Student: How does an antibody grip a surface where oily side chains lie among acids and bases, so that covering one kind risks burying the other? The target is a RelE/ParE family toxin of a type II toxin-antitoxin system from Sphingobacteriaceae.

Target sequence: MKNYVLIFREKAIVDLEEIEFYYDQISAKITNQFFAELRDSLNIIEHEPYLFQVRYKQIKIAPMQKFPYGIHYKILNDKISILRVLHFKRFYKR

Starting Fv: VH: QVQLVQSGAEVKKPGSSVKVSCKASGGSKFLYVNSWVRQAPGQGLEYLGWIFSLYDETKYNEKFKGRVTITADKSTSTAYMELSSLRSEDTAVYYCARVLINTDKNKQDLYWGQGTMVTVSS VL: DVVMTQSPLSLPVTLGQPASISCRSSQSLVDSDGDSDLYWFQQRPGQSPRRLIYKASNRYSGVPDRFSGSGSGTDFTLKISRVEAEDVGVYYCMQALTEIFTFGQGTKLEIK

Here is the predicted structure of the unmutated complex.
């Protein structure tokens, strides 16, 4: 059974801090709900990292269920790198 | 900038418990590991344990035989350490320290609180 | 437990002279990325510890470049190229490889 180590890249941390600030302006309850679903989504990625299709540049996107964000990640050896957490509208490239 | 402010000094009797708080200002309420370290008078540093706030995952130094409980209140950005069944050798300054979660640059930012003196005397 | 051993425990130094502090671990500190999970902290008199070096050789932001770390595996060294009066204090190494971190005994740096 393969065990992966989750690594957050600096940009993903910044993304999450910005999301935290945004939802805190609305309500702390919503912020808590976002991070609870983030935890659940990361658990899915950790246990089934190949579940999601590659979307671009060897990057997989795991969509969150109740929030309009995708978790952008890739797999390298025994590591899962969390690259970005982006709003679906911001994801689209020209 | 993360700043850590700890609760005030406490004097306790043997057999009682103490709960020290550590409130963070600045930084994330979810993306950190909060650690607790103590320093007995004239002695070095000793690690007690940690909590990873995103998962509410904890780990404790086995030396304390389950006497330590570490918790976090994400709504107030406050971590707590409770030490029970106090002994005179538990007299120490108790520090909280906060570490950002792991990154691909392997940089670990560690911020220390001001310390809380806990004195255990009969 | 991983035992961390520092030497010397007391280090009197003349102002402007170099200082060197050794730290040895009871087991290799190399993590899965090939980095050594060794950290250095400075505790000035009456203050809480402050960060100096991460992953054996990397200075934290704001740490003067007279501080440098070296070593890997089990043997590590903190060097101060020119000791200044503000460098007085106790220096600790810490391993972060295992779930519970452990510290060296500390090295007290004093000005002669």
């Amino acid at each position: 059974m393969k065990n992966y180590v989750l690594i957050f890249r600096e940009k993903a941390i910044v993304d999450l801090e910005e999301i935290e600030f945004y939802y805190d302006q609305i309500s702390a309850k919503i912020t808590n709900q976002f991070f609870a679903e983030l935890r659940d989504s990361l658990n899915i990625i950790e246990h089934e990292p190949y579940l999601f299709q590659v979307r671009y540049k060897q990057i997989k996107i795991a969509p969150m269920q109740k929030f309009p964000y995708g978790i952008h990640y890739k797999i390298l050896n025994d590591k899962i790198s969390i690259l970005r957490v982006l709003h679906f509208k911001r994801f689209y490239k020209r | 900038q993360v700043q850590l402010v700890q609760s005030g000094a406490e004097v306790k009797k043997p057999g009682s418990s103490v709960k020290v708080s550590c409130k963070a200002s600045g930084g994330s309420k979810f993306l950190y590991v909060n650690s607790w370290v103590r320093q007995a008078p004239g002695q070095g540093l000793e690690y007690l344990g940690w909590i990873f706030s995103l998962y509410d995952e904890t780990k404790y130094n086995e030396k304390f035989k389950g006497r330590v409980t570490i918790t976090a209140d994400k709504s107030t950005s406050t971590a707590y350490m409770e030490l029970s069944s106090l002994r005179s050798e538990d007299t120490a300054v108790y520090y909280c320290a906060r570490v950002l979660i792991n990154t691909d640059k392997n940089k670990q930012d560690l911020y220390w609180g001001q310390g809380t003196m806990v004195t255990v005397s009969s | 437990d991983v035992v961390m051993t520092q030497s010397p425990l007391s280090l009197p130094v003349t102002l402007g002279q170099p200082a060197s502090i050794s730290c040895r671990s009871s087991q290799s500190l190399v993590d899965s990325d090939g980095d050594s999970d060794l950290y250095w902290f400075q505790q000035r008199p009456g203050q809480s510890p402050r960060r100096l070096i991460y992953k054996a050789s990397n200075r934290y932001s704001g740490v003067p470049d007279r501080f440098s770390g070296s070593g890997s595996g089990t043997d590590f060294t903190l060097k101060i190229s020119r000791v200044e009066a503000e460098d007085v204090g106790v220096y600790y190494c810490m391993q972060a490889l295992t779930e519970i971190f452990t510290f060296g005994q500390g090295t007290k740096l004093e000005i002669k």

Tutor: The site spans helices and a neighbouring strand. Every structure and effect here is computed, and none is measured. H: and L: mark the antibody's heavy and light chains, each numbered sequentially, and unprefixed residues are the target's. Each variant is compared with the parent, the best design so far.

Student: What happens to affinity when H:D56->P is introduced?

Tutor: Predicted affinity falls sharply. This CDR-H2 aspartate only grazes R39, yet with proline the antibody has no reliable placement. So faint a contact hardly explains the loss; proline may distort the loop.

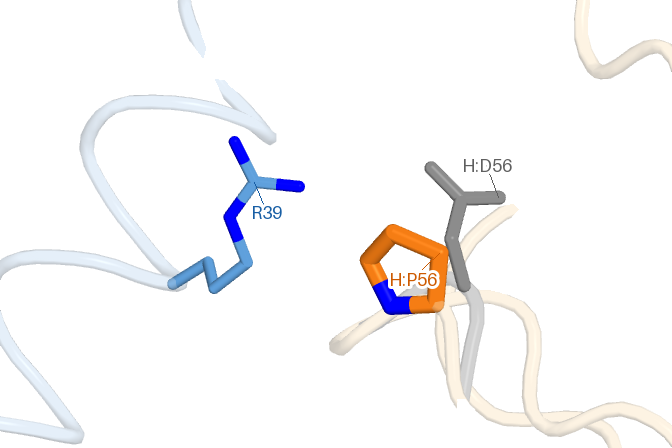
H:D56->P laid onto the parent's pose near R39, with the old side chain gray, the new one orange and the target's residues blue. These views use one predicted model apiece and draw its polar contacts as dashes; the description keeps to bonds found in a majority of the models.

Student: In the model, does H:F30->G tighten or loosen the complex?

Tutor: It loosens the modelled complex greatly. The CDR-H1 ring lies against E20, T31, N32 and F35, all in helices. Glycine has no side chain to fill that space, which probably explains why no convincing pose remains.

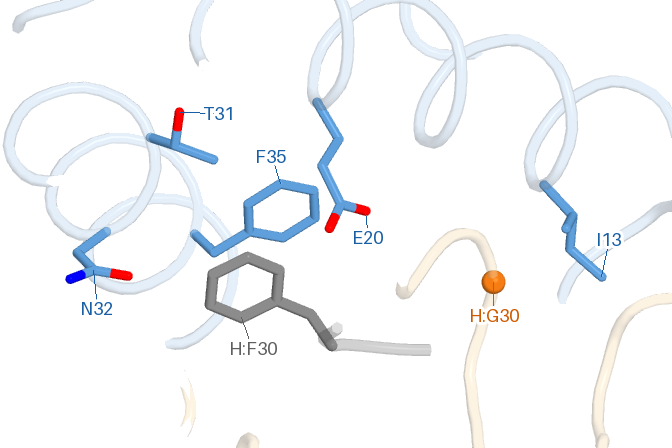
H:F30->G laid onto the parent's pose, with I13, E20, T31, N32 and F35.

Student: Is binding enhanced by H:L54->N with H:D56->N?

Tutor: No, predicted binding is much diminished. In the parent, H:L54 rests on F35 and H:D56 skims R39, whereas the variant's placement is uncertain. A polar amide may be a poor partner for F35, but the two swaps cannot be judged separately.

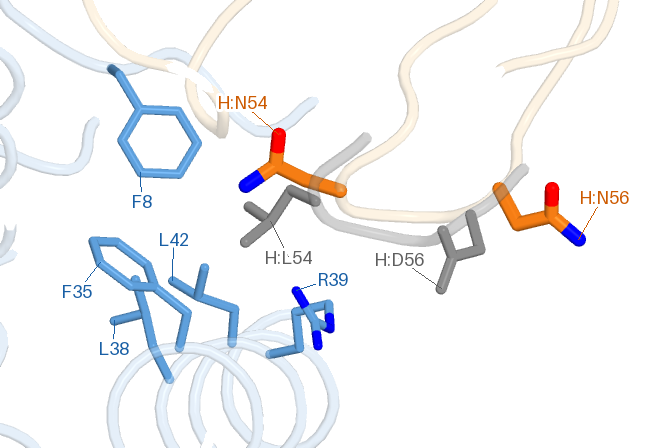
H:L54->N and H:D56->N, with F8, F35, L38, R39 and L42.

Student: What does H:L31->S do to affinity?

Tutor: Computed affinity drops steeply. The CDR-H1 leucine makes a hydrophobic contact with L16, and serine yields no dependable pose. It is probably too small and polar to cover that patch.

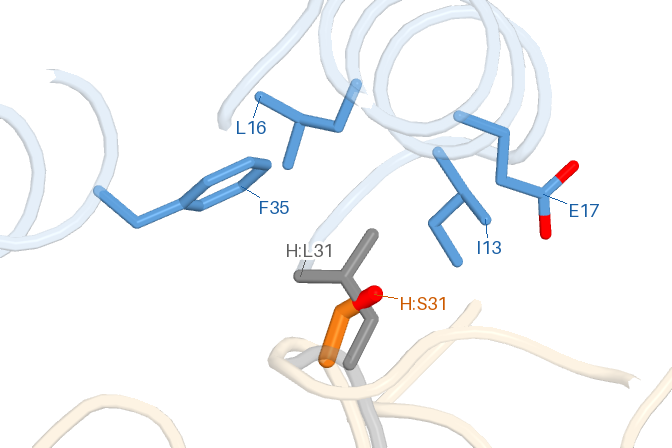
H:L31->S, with I13, L16, E17 and F35.

Student: Do H:I101->G and H:N102->Q together tighten or loosen the complex?

Tutor: They loosen it in the model. In CDR-H3, H:I101 leans on F8 while H:N102 hydrogen-bonds to it, backbone to backbone. Neither replacement keeps a lasting contact, and the antibody shifts. H:F52 and H:L54 move onto F8 and H:Y55 onto L6, while H:L54 leaves F35, H:D104 stops packing against R9, and H:K29 loses its salt bridge to D24. The original pair seems to help position the antibody.

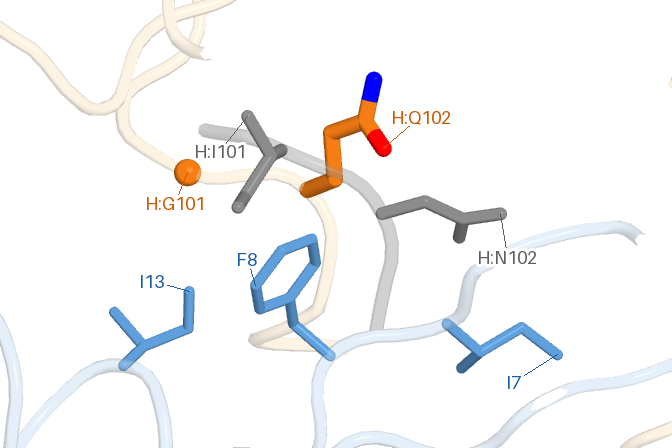
H:I101->G and H:N102->Q, with I7, F8 and I13.

Student: Does L:D33->I enhance binding?

Tutor: Yes, predicted binding is enhanced, and this variant becomes the parent. The CDR-L1 residue trades a salt bridge with K79 for packing against I7, which H:D104 now touches too. In this parent, covering a nonpolar strand residue may be worth more than an exposed charge pair.

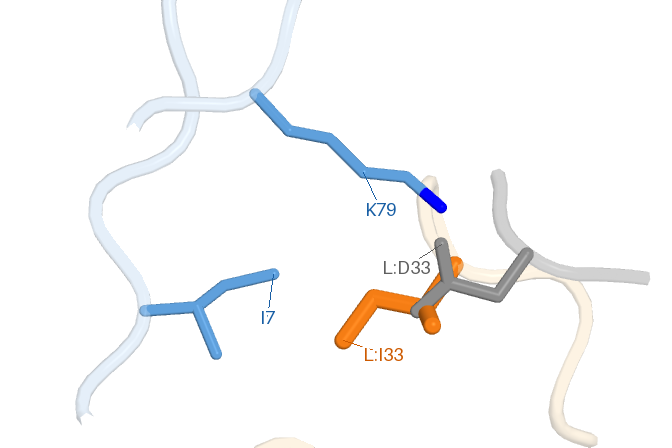
L:D33->I, with I7 and K79.

Student: How does affinity respond to H:T103->K?

Tutor: It falls a long way in the prediction. Threonine sits against I13, whereas lysine only brushes I7 and F8. H:I101 also loses I13, H:D104 loses I7, and the salt bridge from H:K29 to E20 goes. A long, charged side chain probably fits badly at this nonpolar spot.

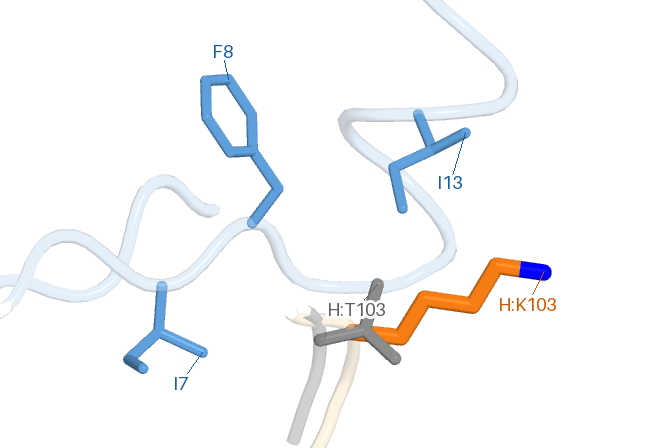
H:T103->K, with I7, F8 and I13.

Student: Is the complex tighter or looser with H:Y55->P?

Tutor: The modelled complex is far looser. The CDR-H2 tyrosine lies against R39, and the proline variant cannot be placed with confidence. Aromatic rings suit arginine's flat charged group, so lost packing, a constrained backbone or both could be responsible.

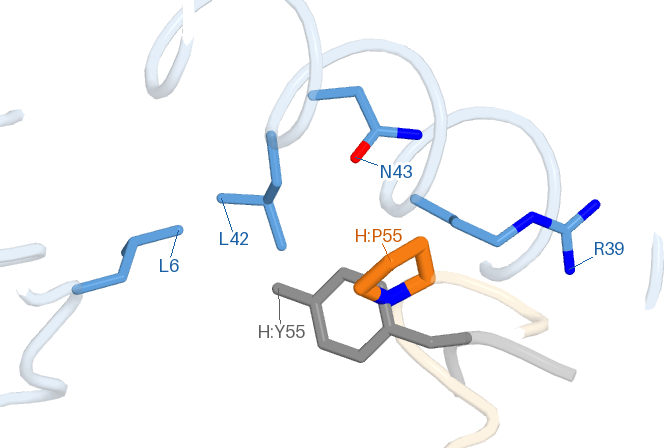
H:Y55->P, with L6, R39, L42 and N43.

Student: Is binding enhanced by H:S53->P with H:N102->K?

Tutor: Yes, it is predicted to be enhanced, and both swaps carry forward. Neither serine nor proline at H:53 keeps in touch with the target. At H:102, packing against I7 takes the place of the backbone bond to F8, while H:D104 lets go of I7. Lysine's hydrocarbon stem may suit the strand, and proline may stiffen CDR-H2, but their shares are unknown.

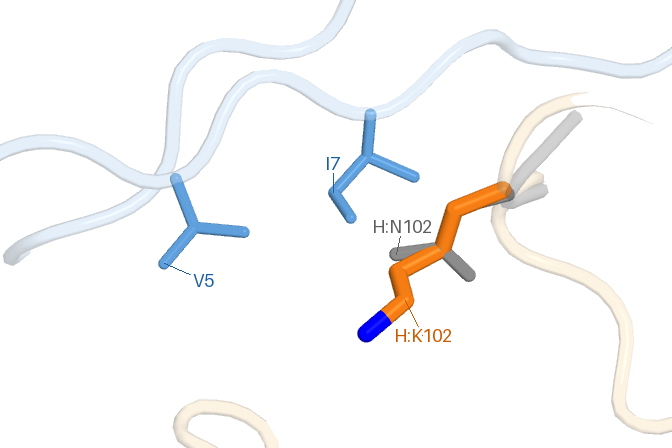
H:N102->K, with V5 and I7.

Student: What happens to affinity with H:D56->S?

Tutor: Expected affinity falls. In this parent, the aspartate forms a salt bridge with R39, which serine reduces to a hydrogen bond. A close approach between the like charges of H:K74 and R39 also disappears, but apparently that does not repay the lost attraction.

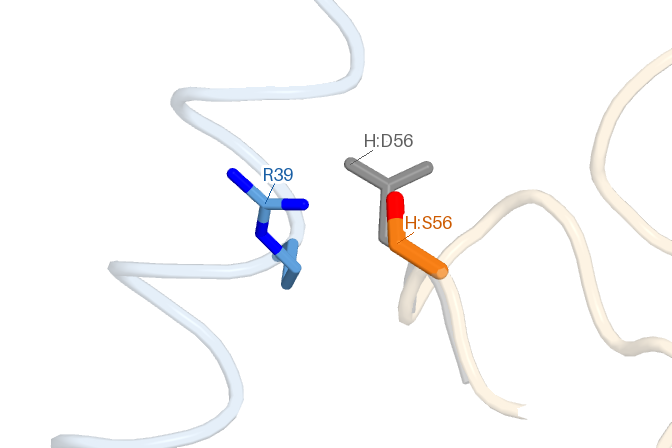
H:D56->S, with R39.

Student: Does H:Q108->I tighten or loosen the complex?

Tutor: It tightens the computed complex and joins the parent. Neither side chain at this CDR-H3 position has a persistent target contact, and L:I33 even loses its packing against I7. The contacts do not explain the gain.

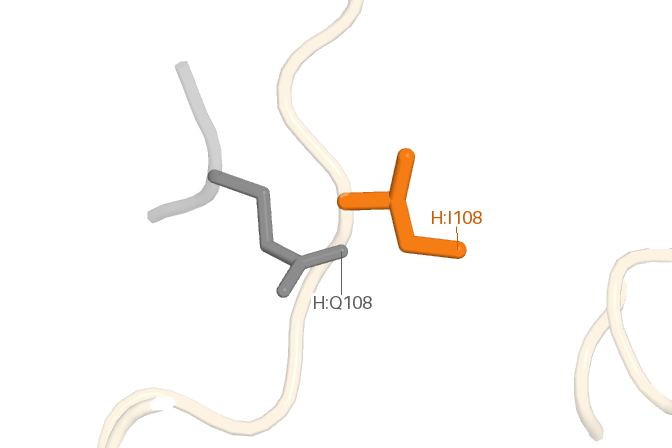
H:Q108->I, with no target residue near enough to draw.

Student: Does combining H:V33->K with L:I33->D enhance binding?

Tutor: Yes, modelled binding is enhanced, so both stay. H:33, in CDR-H1, has no stable target contact before or after. L:I33 has none in this parent either, and returning to aspartate restores the salt bridge with K79. That plausibly beats an idle isoleucine, though the heavy-chain swap may also contribute.

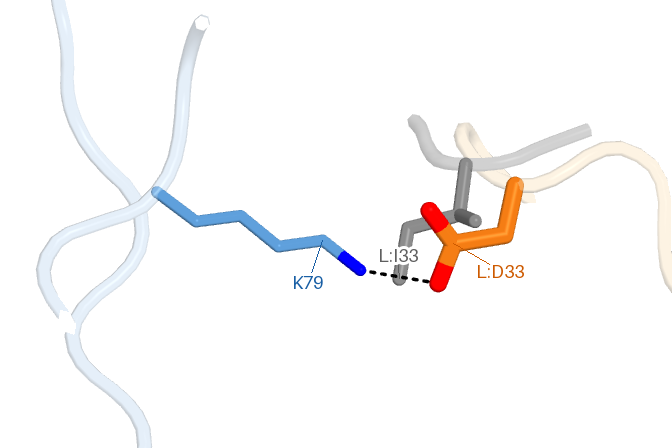
L:I33->D, with K79.

Student: Where does affinity go with H:L31->F?

Tutor: Far down, by prediction. Leucine covers I13 and L16; phenylalanine keeps L16 but reaches F35 and L38 in place of I13. Meanwhile, H:K102 loses its packing against V5, and H:K105 its salt bridge to E10. Since serine also does badly here, the patch seems to need a hydrophobic group of moderate size.

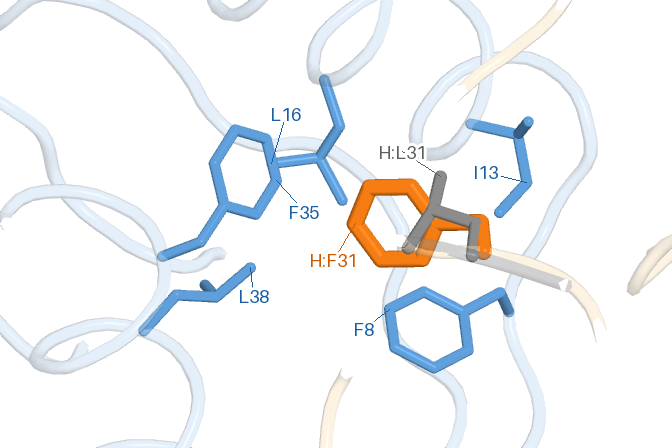
H:L31->F, with F8, I13, L16, F35 and L38.

Student: Does the model tighten or loosen the complex for H:K102->M?

Tutor: The model loosens it. In this parent, lysine lies along V5 and I7, and its backbone bonds to that of F8. Methionine instead touches E10, which loses its salt bridge with H:K105. A long nonpolar chain alone is apparently insufficient to keep this arrangement.

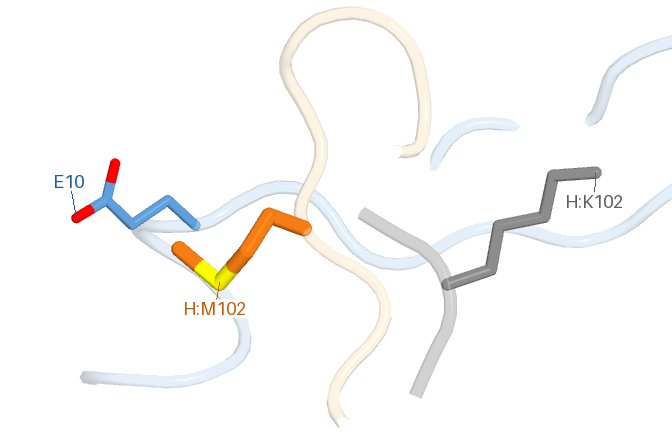
H:K102->M near E10, with the parent laid onto the variant's pose.

Student: Is binding enhanced in the H:D104->V variant?

Tutor: No, computed binding is greatly diminished. Valine keeps the backbone bond to F8 and the packing against R9, but cannot form aspartate's salt bridge with R9. Although H:I101 gains contact with I13, H:K102 loses V5 and H:K105 loses its bridge to E10. The negative charge probably matters both directly and by holding the loop in place.

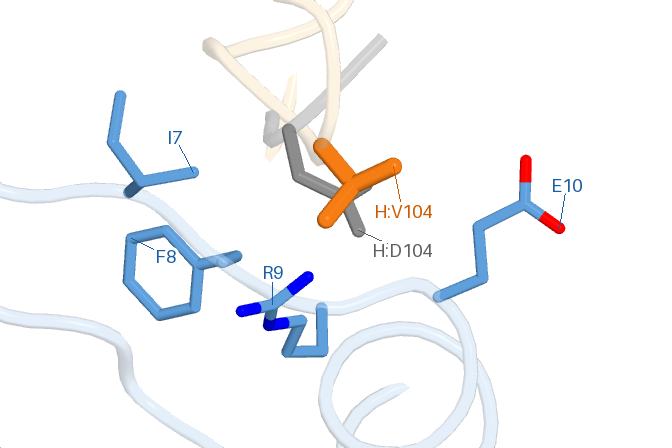
H:D104->V, with I7, F8, R9 and E10.

Student: What happens to affinity when H:S28->K accompanies H:K102->Y?

Tutor: Predicted affinity falls heavily. In the parent, H:S28 hydrogen-bonds to E20 and H:K102 engages V5, I7 and F8. The variant gives no trustworthy pose. Both replacements add bulk at the interface, and either might be the cause.

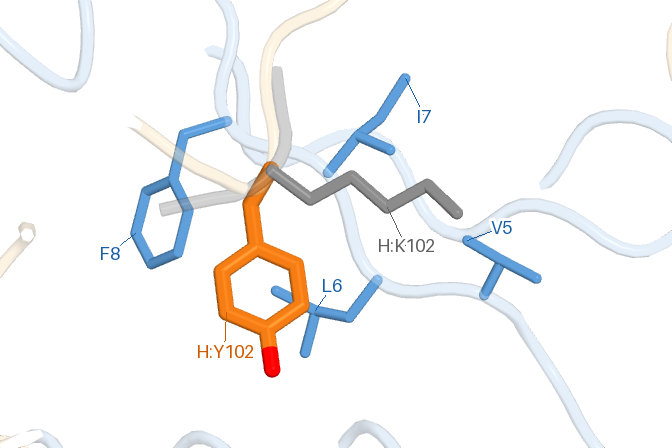
H:K102->Y, with V5, L6, I7 and F8.

Student: Do H:S28->H and H:D56->Q tighten or loosen the complex?

Tutor: They loosen the modelled complex severely, leaving its geometry uncertain. Histidine may be too large for serine's place beside E20, and glutamine lacks the charge that pairs with R39. The blame cannot be divided between them.

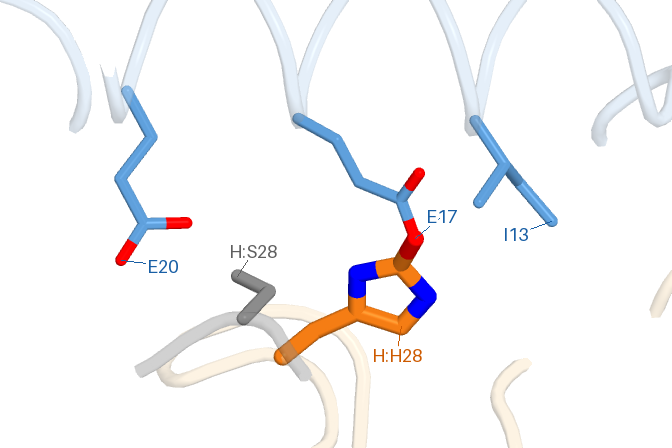
H:S28->H, with I13, E17 and E20.

Student: Which design ranks highest overall?

Tutor: The one carrying H:V33->K, H:S53->P, H:N102->K and H:Q108->I, with L:D33 as it is at the start. It is predicted to bind far better than the starting Fv, and its interface is modelled with confidence.

Its sequence: VH: QVQLVQSGAEVKKPGSSVKVSCKASGGSKFLYKNSWVRQAPGQGLEYLGWIFPLYDETKYNEKFKGRVTITADKSTSTAYMELSSLRSEDTAVYYCARVLIKTDKNKIDLYWGQGTMVTVSS VL: DVVMTQSPLSLPVTLGQPASISCRSSQSLVDSDGDSDLYWFQQRPGQSPRRLIYKASNRYSGVPDRFSGSGSGTDFTLKISRVEAEDVGVYYCMQALTEIFTFGQGTKLEIK

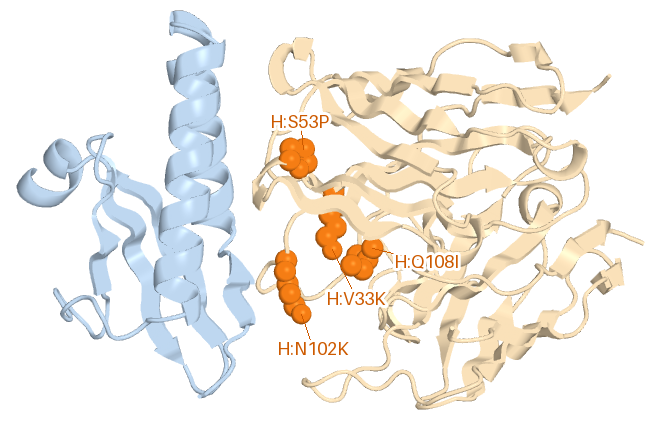
The final complex, with the target pale blue, the binder pale orange and the side chains that differ from the start as orange spheres.

Student: So what does this target want from a binder?

Tutor: The predictions favor well-fitted hydrophobic packing bordered by matched charges. On the helices, that means an aromatic H:F30 against F35 and its neighbours, a medium-sized H:L31 on I13 and L16, and H:Y55 against R39. Along the strand, they favor H:I101 on F8, H:K102 across V5 and I7, and backbone bonds from H:K102 and H:D104 to F8, with a compact threonine between them.

Around that core, the acids H:D56, H:D104 and L:D33 meet R39, R9 and K79 respectively, although isoleucine also serves at L:33 when it reaches I7. H:K29 pairs with E20 and D24, H:K105 with E10, and the small H:S28 hydrogen-bonds to E20.

The predictions argue against proline at H:55 or H:56, stripping the ring from H:30, serine or phenylalanine at H:31, methionine at H:102, lysine at H:103, and neutralizing the heavy-chain acids that face the target's arginines.